Mutating a minibinder against a gammaproteobacterial deacetylase

Target, a deacetylase from Gammaproteobacteria: MVSVHDVMPETLPRVERLLALLEAERVYPVTLLVIPGGAWDRTALARLRQWQQRGHELAGHGWHHRVGRYGGWYHRLHARLISRDVAEHLALDAEGIGALISRCHAWFGDQGLDAPELYVPPAWAMGRIARSALAELPFERYEYLSGVLSAESGLFAPVPMLGYEADTAARARAVRLWNRINRSRARARGWLRIGIHPQDLELRLAESLRQDLRGYRHHSRYAALTERRPDHDEGDGAGVTENVR

Starting binder: SDDDERRRRRLLERIARLMNELDRRFAESDDDDERFFFETAFIQLEALAILVVAADDDQFDDIFRALRRIERALQ

In silico complex, binder last:
Amino acid sequence: MVSVHDVMPETLPRVERLLALLEAERVYPVTLLVIPGGAWDRTALARLRQWQQRGHELAGHGWHHRVGRYGGWYHRLHARLISRDVAEHLALDAEGIGALISRCHAWFGDQGLDAPELYVPPAWAMGRIARSALAELPFERYEYLSGVLSAESGLFAPVPMLGYEADTAARARAVRLWNRINRSRARARGWLRIGIHPQDLELRLAESLRQDLRGYRHHSRYAALTERRPDHDEGDGAGVTENVR
Amino acid sequence: SDDDERRRRRLLERIARLMNELDRRFAESDDDDERFFFETAFIQLEALAILVVAADDDQFDDIFRALRRIERALQ
Repeated sequence: MVSVHDVMPETLPRVERLLALLEAERVYPVTLLVIPGGAWDRTALARLRQWQQRGHELAGHGWHHRVGRYGGWYHRLHARLISRDVAEHLALDAEGIGALISRCHAWFGDQGLDAPELYVPPAWAMGRIARSALAELPFERYEYLSGVLSAESGLFAPVPMLGYEADTAARARAVRLWNRINRSRARARGWLRIGIHPQDLELRLAESLRQDLRGYRHHSRYAALTERRPDHDEGDGAGVTENVR
Repeated sequence: SDDDERRRRRLLERIARLMNELDRRFAESDDDDERFFFETAFIQLEALAILVVAADDDQFDDIFRALRRIERALQ
């Protein structure tokens, strides 16, 4: 799975260039994490509609995500674990989280877009909300840092993720090593997430990102992780035969 | 140094094993408070991994102690 983070009016020019490159490399479909709380005009919304019509996936991504503060990712993550001011959900109780998610979903229909099936909490921090409450909300799937939850079935698919946000040579070396470990973890899962920020092709891991995109040829929407139920009818016969041999 | 790179690799492999264990526990859990605890621990392990890959010699002991606290909390 390939996702592009921080899709908002300010990043659209970079997102457009990034998508053109991804499509030229045969990376399709792509999941676009859309932040509703910006200055979306009709031209910007028409871009989202065009991408959705081409078969790309839209996903909800909080409301007022303050993206410009992620320049030092490991520092921001550390502060997030101690402070709730960097992750929208961690400042809210369960009712507040539910209200935010519902507002995010409604925004797409209000803007004339097809409603997305996937929600991704800011900083991947879902916070304290029950799975039964998530099942009552309008999204079908939720992305955690560790993987993807189907709201209806409660099935959780662990999927490691690669990142490319590295603005120094030392950080690039560090992220490259951690990506190698996460590729190894992904082999046992059969799936891998590639998370891209709009600026990543301007940063130190741009070539590593291009190499990974060329190396992973099967791309899917997030639904593919959680829609396969092994057996409703008779199913075990075929699967057992293959497993024995 | 070779010793530092060896220690770095061992810490990262240990963190990855814990993250794999947390994946299993989070998926199998039927309790919301327990799942929130596992989500929190997973985020902390990811943060520690990032610190290990960037660590200088004098930082490994503090990172290891933080890792041990998480391990004890999971037992």

All structures here, and all verdicts on whether a mutation strengthened, weakened or maintained binding, were computed rather than measured.

Step 1. F26S, E39D and F42K changed three binder contacts. Phe26 had rested on the target's Tyr144 and Phe156, and Phe42 on Leu145 and Ser146, while Glu39 hydrogen-bonded to the Met126 backbone. Predicted affinity decreased sharply, and no reliable complex emerged. Losing two aromatic rings and shortening the acid probably removed too much contact.

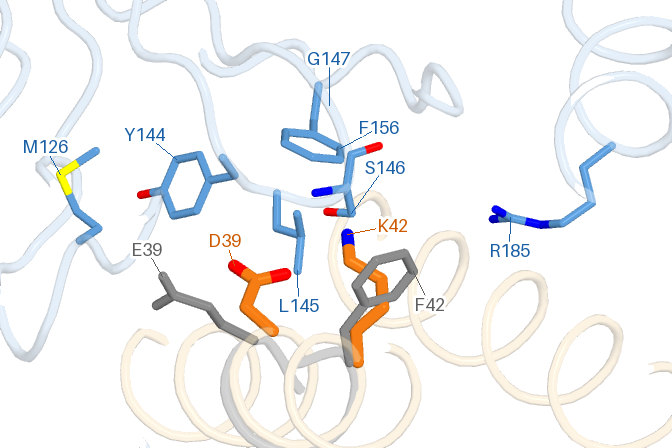
E39D and F42K overlaid on the earlier pose near Met126, Tyr144 and Leu145, with old side chains gray, new ones orange and target residues blue. These views use one predicted model apiece and draw its polar contacts as dashes; a bond that most other predictions lack is treated as absent in the text.

Step 2. A16P, F36H and L51I came next. Ala16 had grazed the target's Ile181 and Arg185, Phe36 lay against Gly127 and Arg128, and Leu51 had no consistent partner. Predicted affinity was essentially unchanged, so the starting sequence remained the working design. In a shifted pose, Pro16 met Ile181 and His36 kept both contacts, suggesting that another flat ring could serve there.

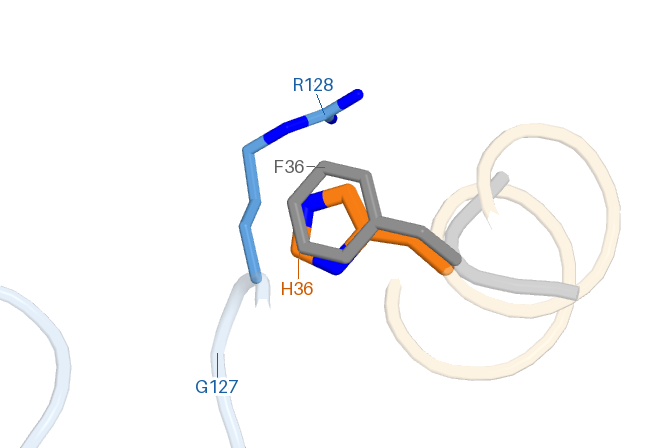
F36H beside the target's Gly127 and Arg128.

Step 3. R35F replaced an arginine lying against the target's like-charged Arg131, and I43V shortened a residue touching Leu81 and Leu145. The pair was predicted to diminish binding. Phe35 reached Arg131, Tyr144 and Phe156, and Val43 moved to Tyr74. However, the binder shifted, Phe26 left Tyr144 and Glu39 lost its hydrogen bond, which may have outweighed removing the repulsion.

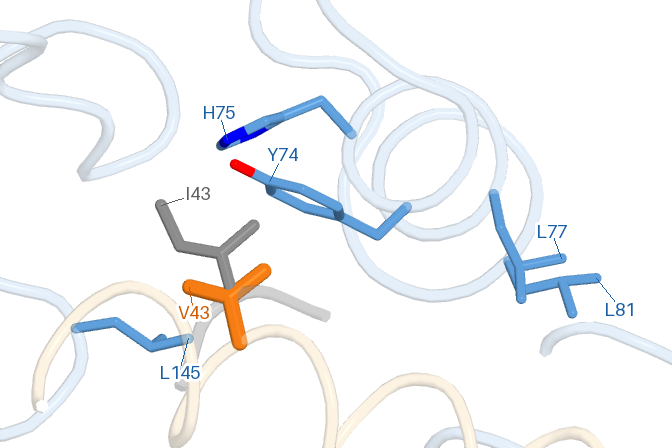
I43V with the target's Tyr74, Leu81 and Leu145.

Step 4. N20H, F26N and D33Y altered, respectively, a hydrogen bond to the target's Arg185, the ring on Tyr144 and Phe156, and a salt bridge to Arg128. This variant was expected to be a much weaker binder and could not be placed reliably. As in step 1, a polar residue at position 26 was a plausible culprit, though not an isolated one.

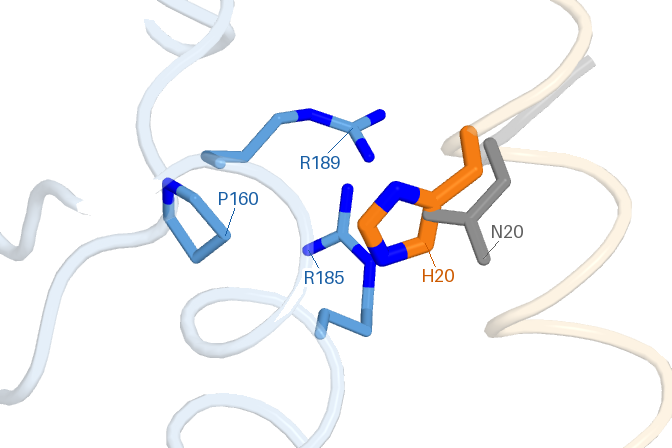
N20H overlaid on the earlier pose, near the target's Arg185 and Arg189.

Step 5. A16M, F36P and Q44N involved the alanine skimming the target's Ile181 and Arg185, the ring on Gly127 and Arg128, and a glutamine without a regular contact. Predicted affinity fell steeply, leaving the binding mode uncertain. Proline may have distorted the second helix while removing the ring, or methionine may have been too large.

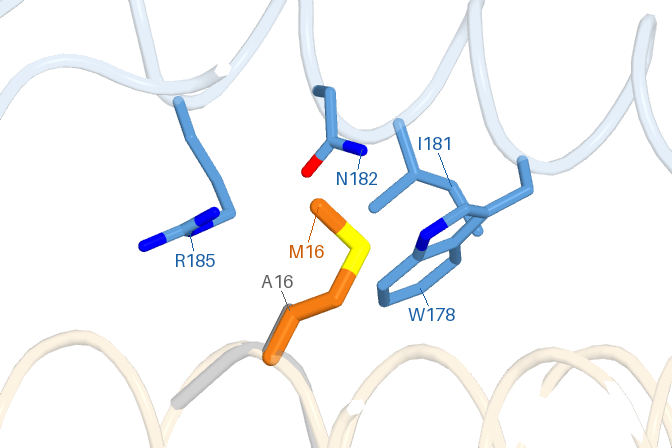
A16M overlaid on the earlier pose, near the target's Ile181 and Arg185.

Step 6. L12Y and D23E enlarged two binder residues. Leu12 had nestled against the target's Leu177, Trp178 and Ile181, and Asp23 formed salt bridges with Arg185 and Arg189. Together they were predicted to diminish binding greatly, with no dependable pose. Since glutamate kept the charge, fit was the likelier problem at one or both sites.

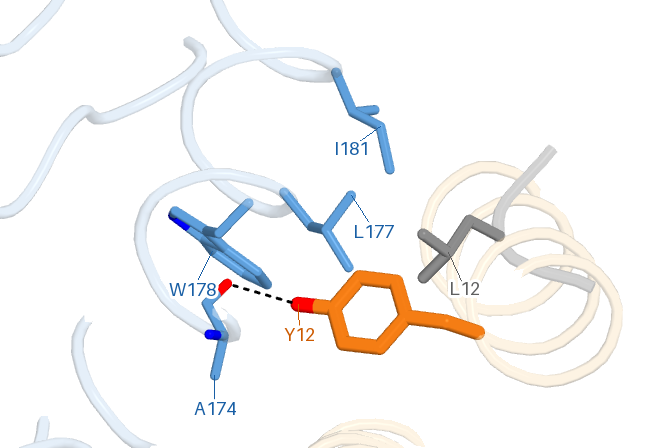
L12Y with the target's Leu177, Trp178 and Ile181.

Step 7. I15N, I43P and Q44Y were combined. Ile15 had brushed the target's Trp178, Ile43 leaned on Leu81 and Leu145, and Gln44 had no stable partner. A far weaker binder was expected, and its placement was unresolved. A mid-helix proline and the loss of hydrophobic side chains could both have undermined the fold.

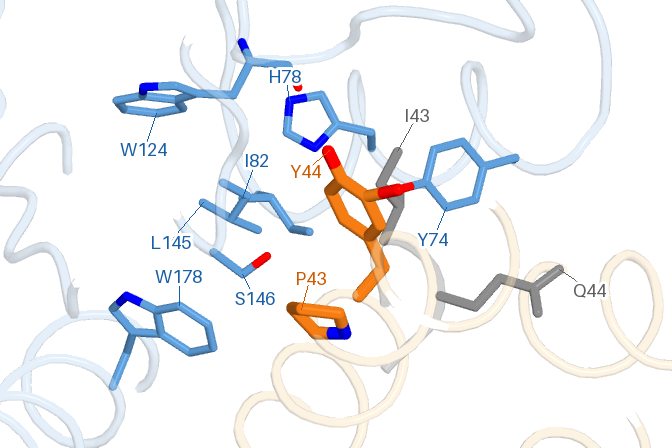
Q44Y and I43P near the target's Tyr74, His78 and Leu145.

Step 8. F36E put an acid in place of the ring on the target's Gly127 and Arg128, while I43L reshaped the contact with Leu81 and Leu145. Predicted affinity dropped heavily, and no convincing complex formed. Glutamate might have paired with Arg128, but it lacked the flat face shared by phenylalanine and histidine. Leucine may also have contributed.

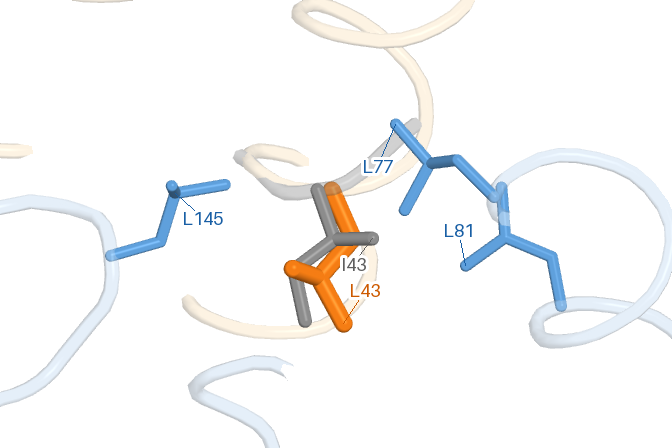
I43L overlaid on the earlier pose, near the target's Leu81 and Leu145.

Step 9. E46Y and V53L added bulk to the second helix. Glu46 had touched the target's Leu145 and hydrogen-bonded to Trp178, and Val53 sat against Ala174. The mutations were predicted to diminish binding severely, and the model gave no trustworthy arrangement. Crowding against the target helix bearing Ala174 and Trp178 was one possible cause.

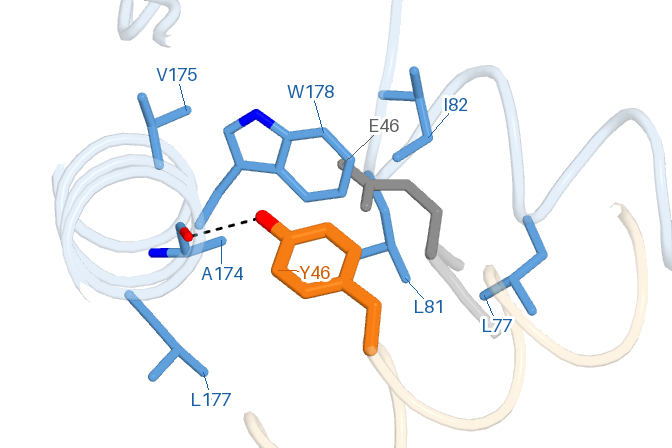
E46Y near the target's Leu81, Val175 and Trp178.

Step 10. E46K reversed the charge beside the target's Leu145 and Trp178, and L51S changed a residue with no lasting target contact. Predicted affinity decreased greatly. Lys46 still touched Trp178 but lost Leu145 and the hydrogen bond. The pose also shifted, bringing the binder's Arg8 near the target's Arg173. Extra positive charge probably suited this arginine-rich surface poorly, though serine could have loosened the binder's own packing.

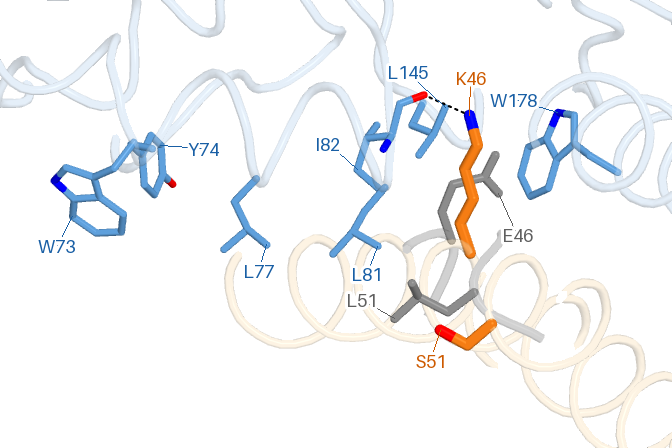
E46K and L51S with the target's Leu81, Leu145 and Trp178.

Step 11. I43L returned, this time with A47V. Ile43 had contacted the target's Leu81 and Leu145, while Ala47 only skimmed Leu81. The result was expected to be a much weaker binder, without a well-defined pose. Both I43L variants had now fared badly, hinting that shape mattered here, although neither tested leucine alone.

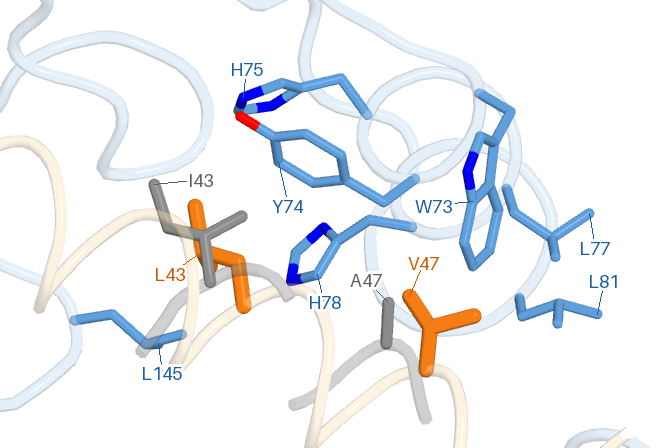
I43L and A47V near the target's Leu77, Leu81 and Leu145.

Step 12. L12Y, F36W and A54I all increased side-chain size. Leu12 had met the target's Leu177, Trp178 and Ile181, Phe36 covered Gly127 and Arg128, and Ala54 lightly touched Ala174. Predicted affinity plunged, and no credible complex was found. Overfilling seemed likely, with Tyr12 a suspect shared with step 6.

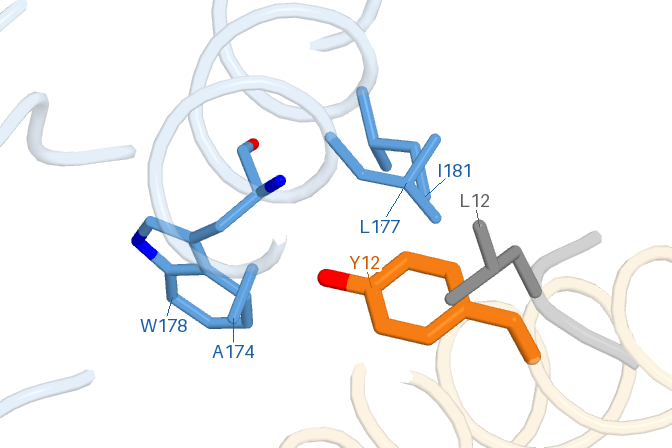
L12Y beside the target's Ala174, Leu177, Trp178 and Ile181.

Step 13. F42Y added a hydroxyl to the ring on the target's Leu145 and Ser146, and I50L changed a residue without a persistent contact. The pair was predicted to boost binding and became the working design. Tyr42 kept the packing and gained a hydrogen bond to Arg185, while Leu50 reached Tyr74 and His78. Unlike the lysine in step 1, tyrosine offered a polar tip without sacrificing the ring. Either mutation could have supplied the gain.

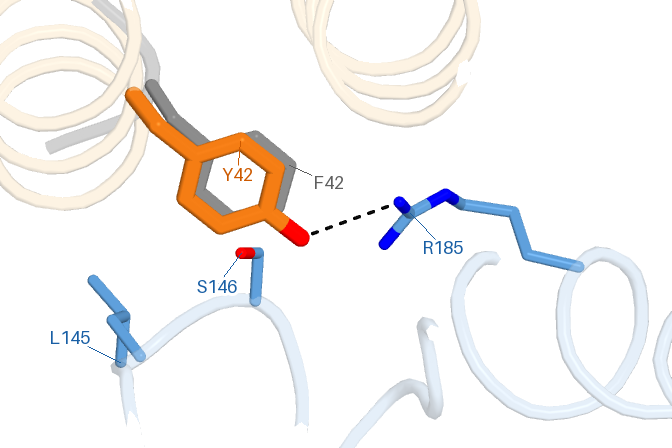
F42Y with the target's Leu145, Ser146 and Arg185.

Step 14. L12V, F26L and F36Q were made in this new working design. The original residues had covered the target's Leu177, Trp178 and Ile181, its Tyr144 and Phe156, and its Gly127 and Arg128, respectively. A far weaker binder was expected, and its position could not be settled. Trimming three packing contacts at once probably cost too much, even with position 26 still hydrophobic.

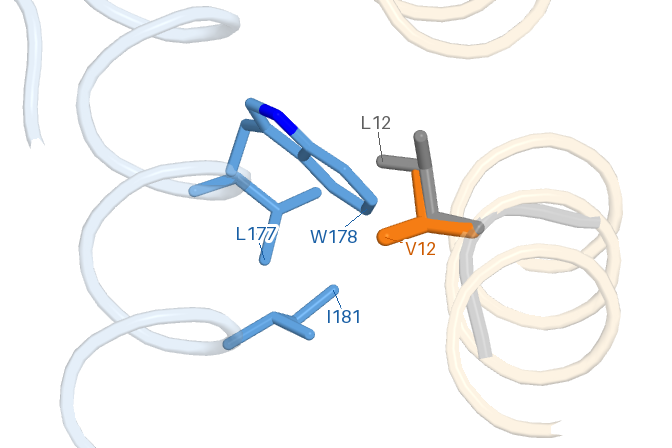
L12V overlaid on the earlier pose, near the target's Leu177, Trp178 and Ile181.

Step 15. R8F, V52L and V53G were applied together. Arg8 had grazed the target's Leu177, Val52 had no regular partner, and Val53 rested on Ala174. Predicted affinity increased, and all three were kept. Phe8 and Leu52 both packed against Leu177, while Gly53 made only glancing contact with Arg173, Ala174 and Leu177. The binder shifted, adding Met19 contacts with Ile181 and Arg185 but losing the Glu46 hydrogen bond to Trp178. Better burial of Leu177, perhaps helped by the room glycine left, was the likely benefit.

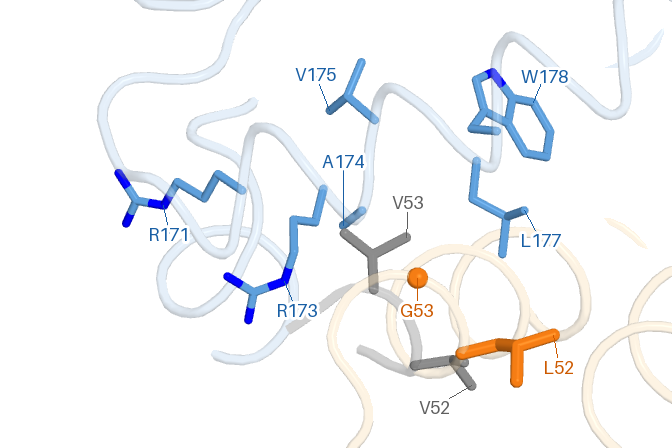
V53G and V52L beside the target's Arg173, Ala174 and Leu177.

The best design carried R8F, F42Y, I50L, V52L and V53G. It had a confidently modelled interface and was expected to be a much stronger binder than the start.

Final binder: SDDDERRFRRLLERIARLMNELDRRFAESDDDDERFFFETAYIQLEALALLLGAADDDQFDDIFRALRRIERALQ

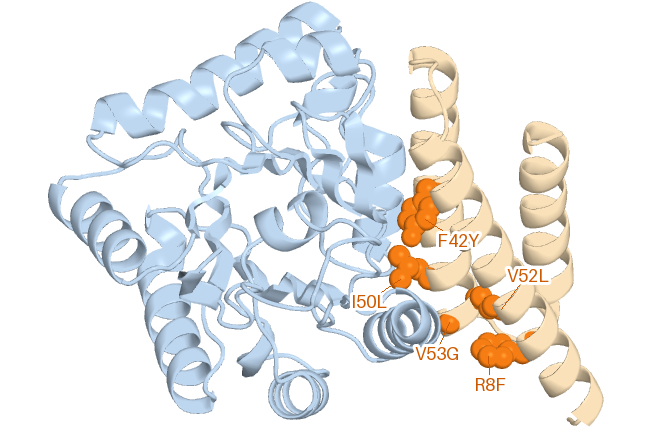
The final complex, with the target pale blue, the binder pale orange and the mutated side chains as orange spheres.

The predictions favored hydrophobic coverage of the target helix running from Ala174 to Ile181. Binder residues Phe8, Leu12 and Leu52 surrounded Leu177, Met19, Glu46 and Ala49 lay against Trp178, and Leu50 ended up on Ala174 and Val175, with a minimal residue at 53. The target's Arg185 and Arg189 suited polar partners, with Asn20 and Asp23 reaching both and Tyr42 reaching Arg185. Elsewhere, the favored choices were phenylalanine at 26 for Tyr144 and Phe156, phenylalanine or histidine at 36 for Gly127 and Arg128, and glutamate at 39 for the Met126 backbone.

The predictions argued against resizing Leu12, replacing Ile43 or Glu46, removing the rings at 26, 36 or 42, and putting proline in the second helix. Because every step combined mutations, these preferences remained inferences about the individual positions.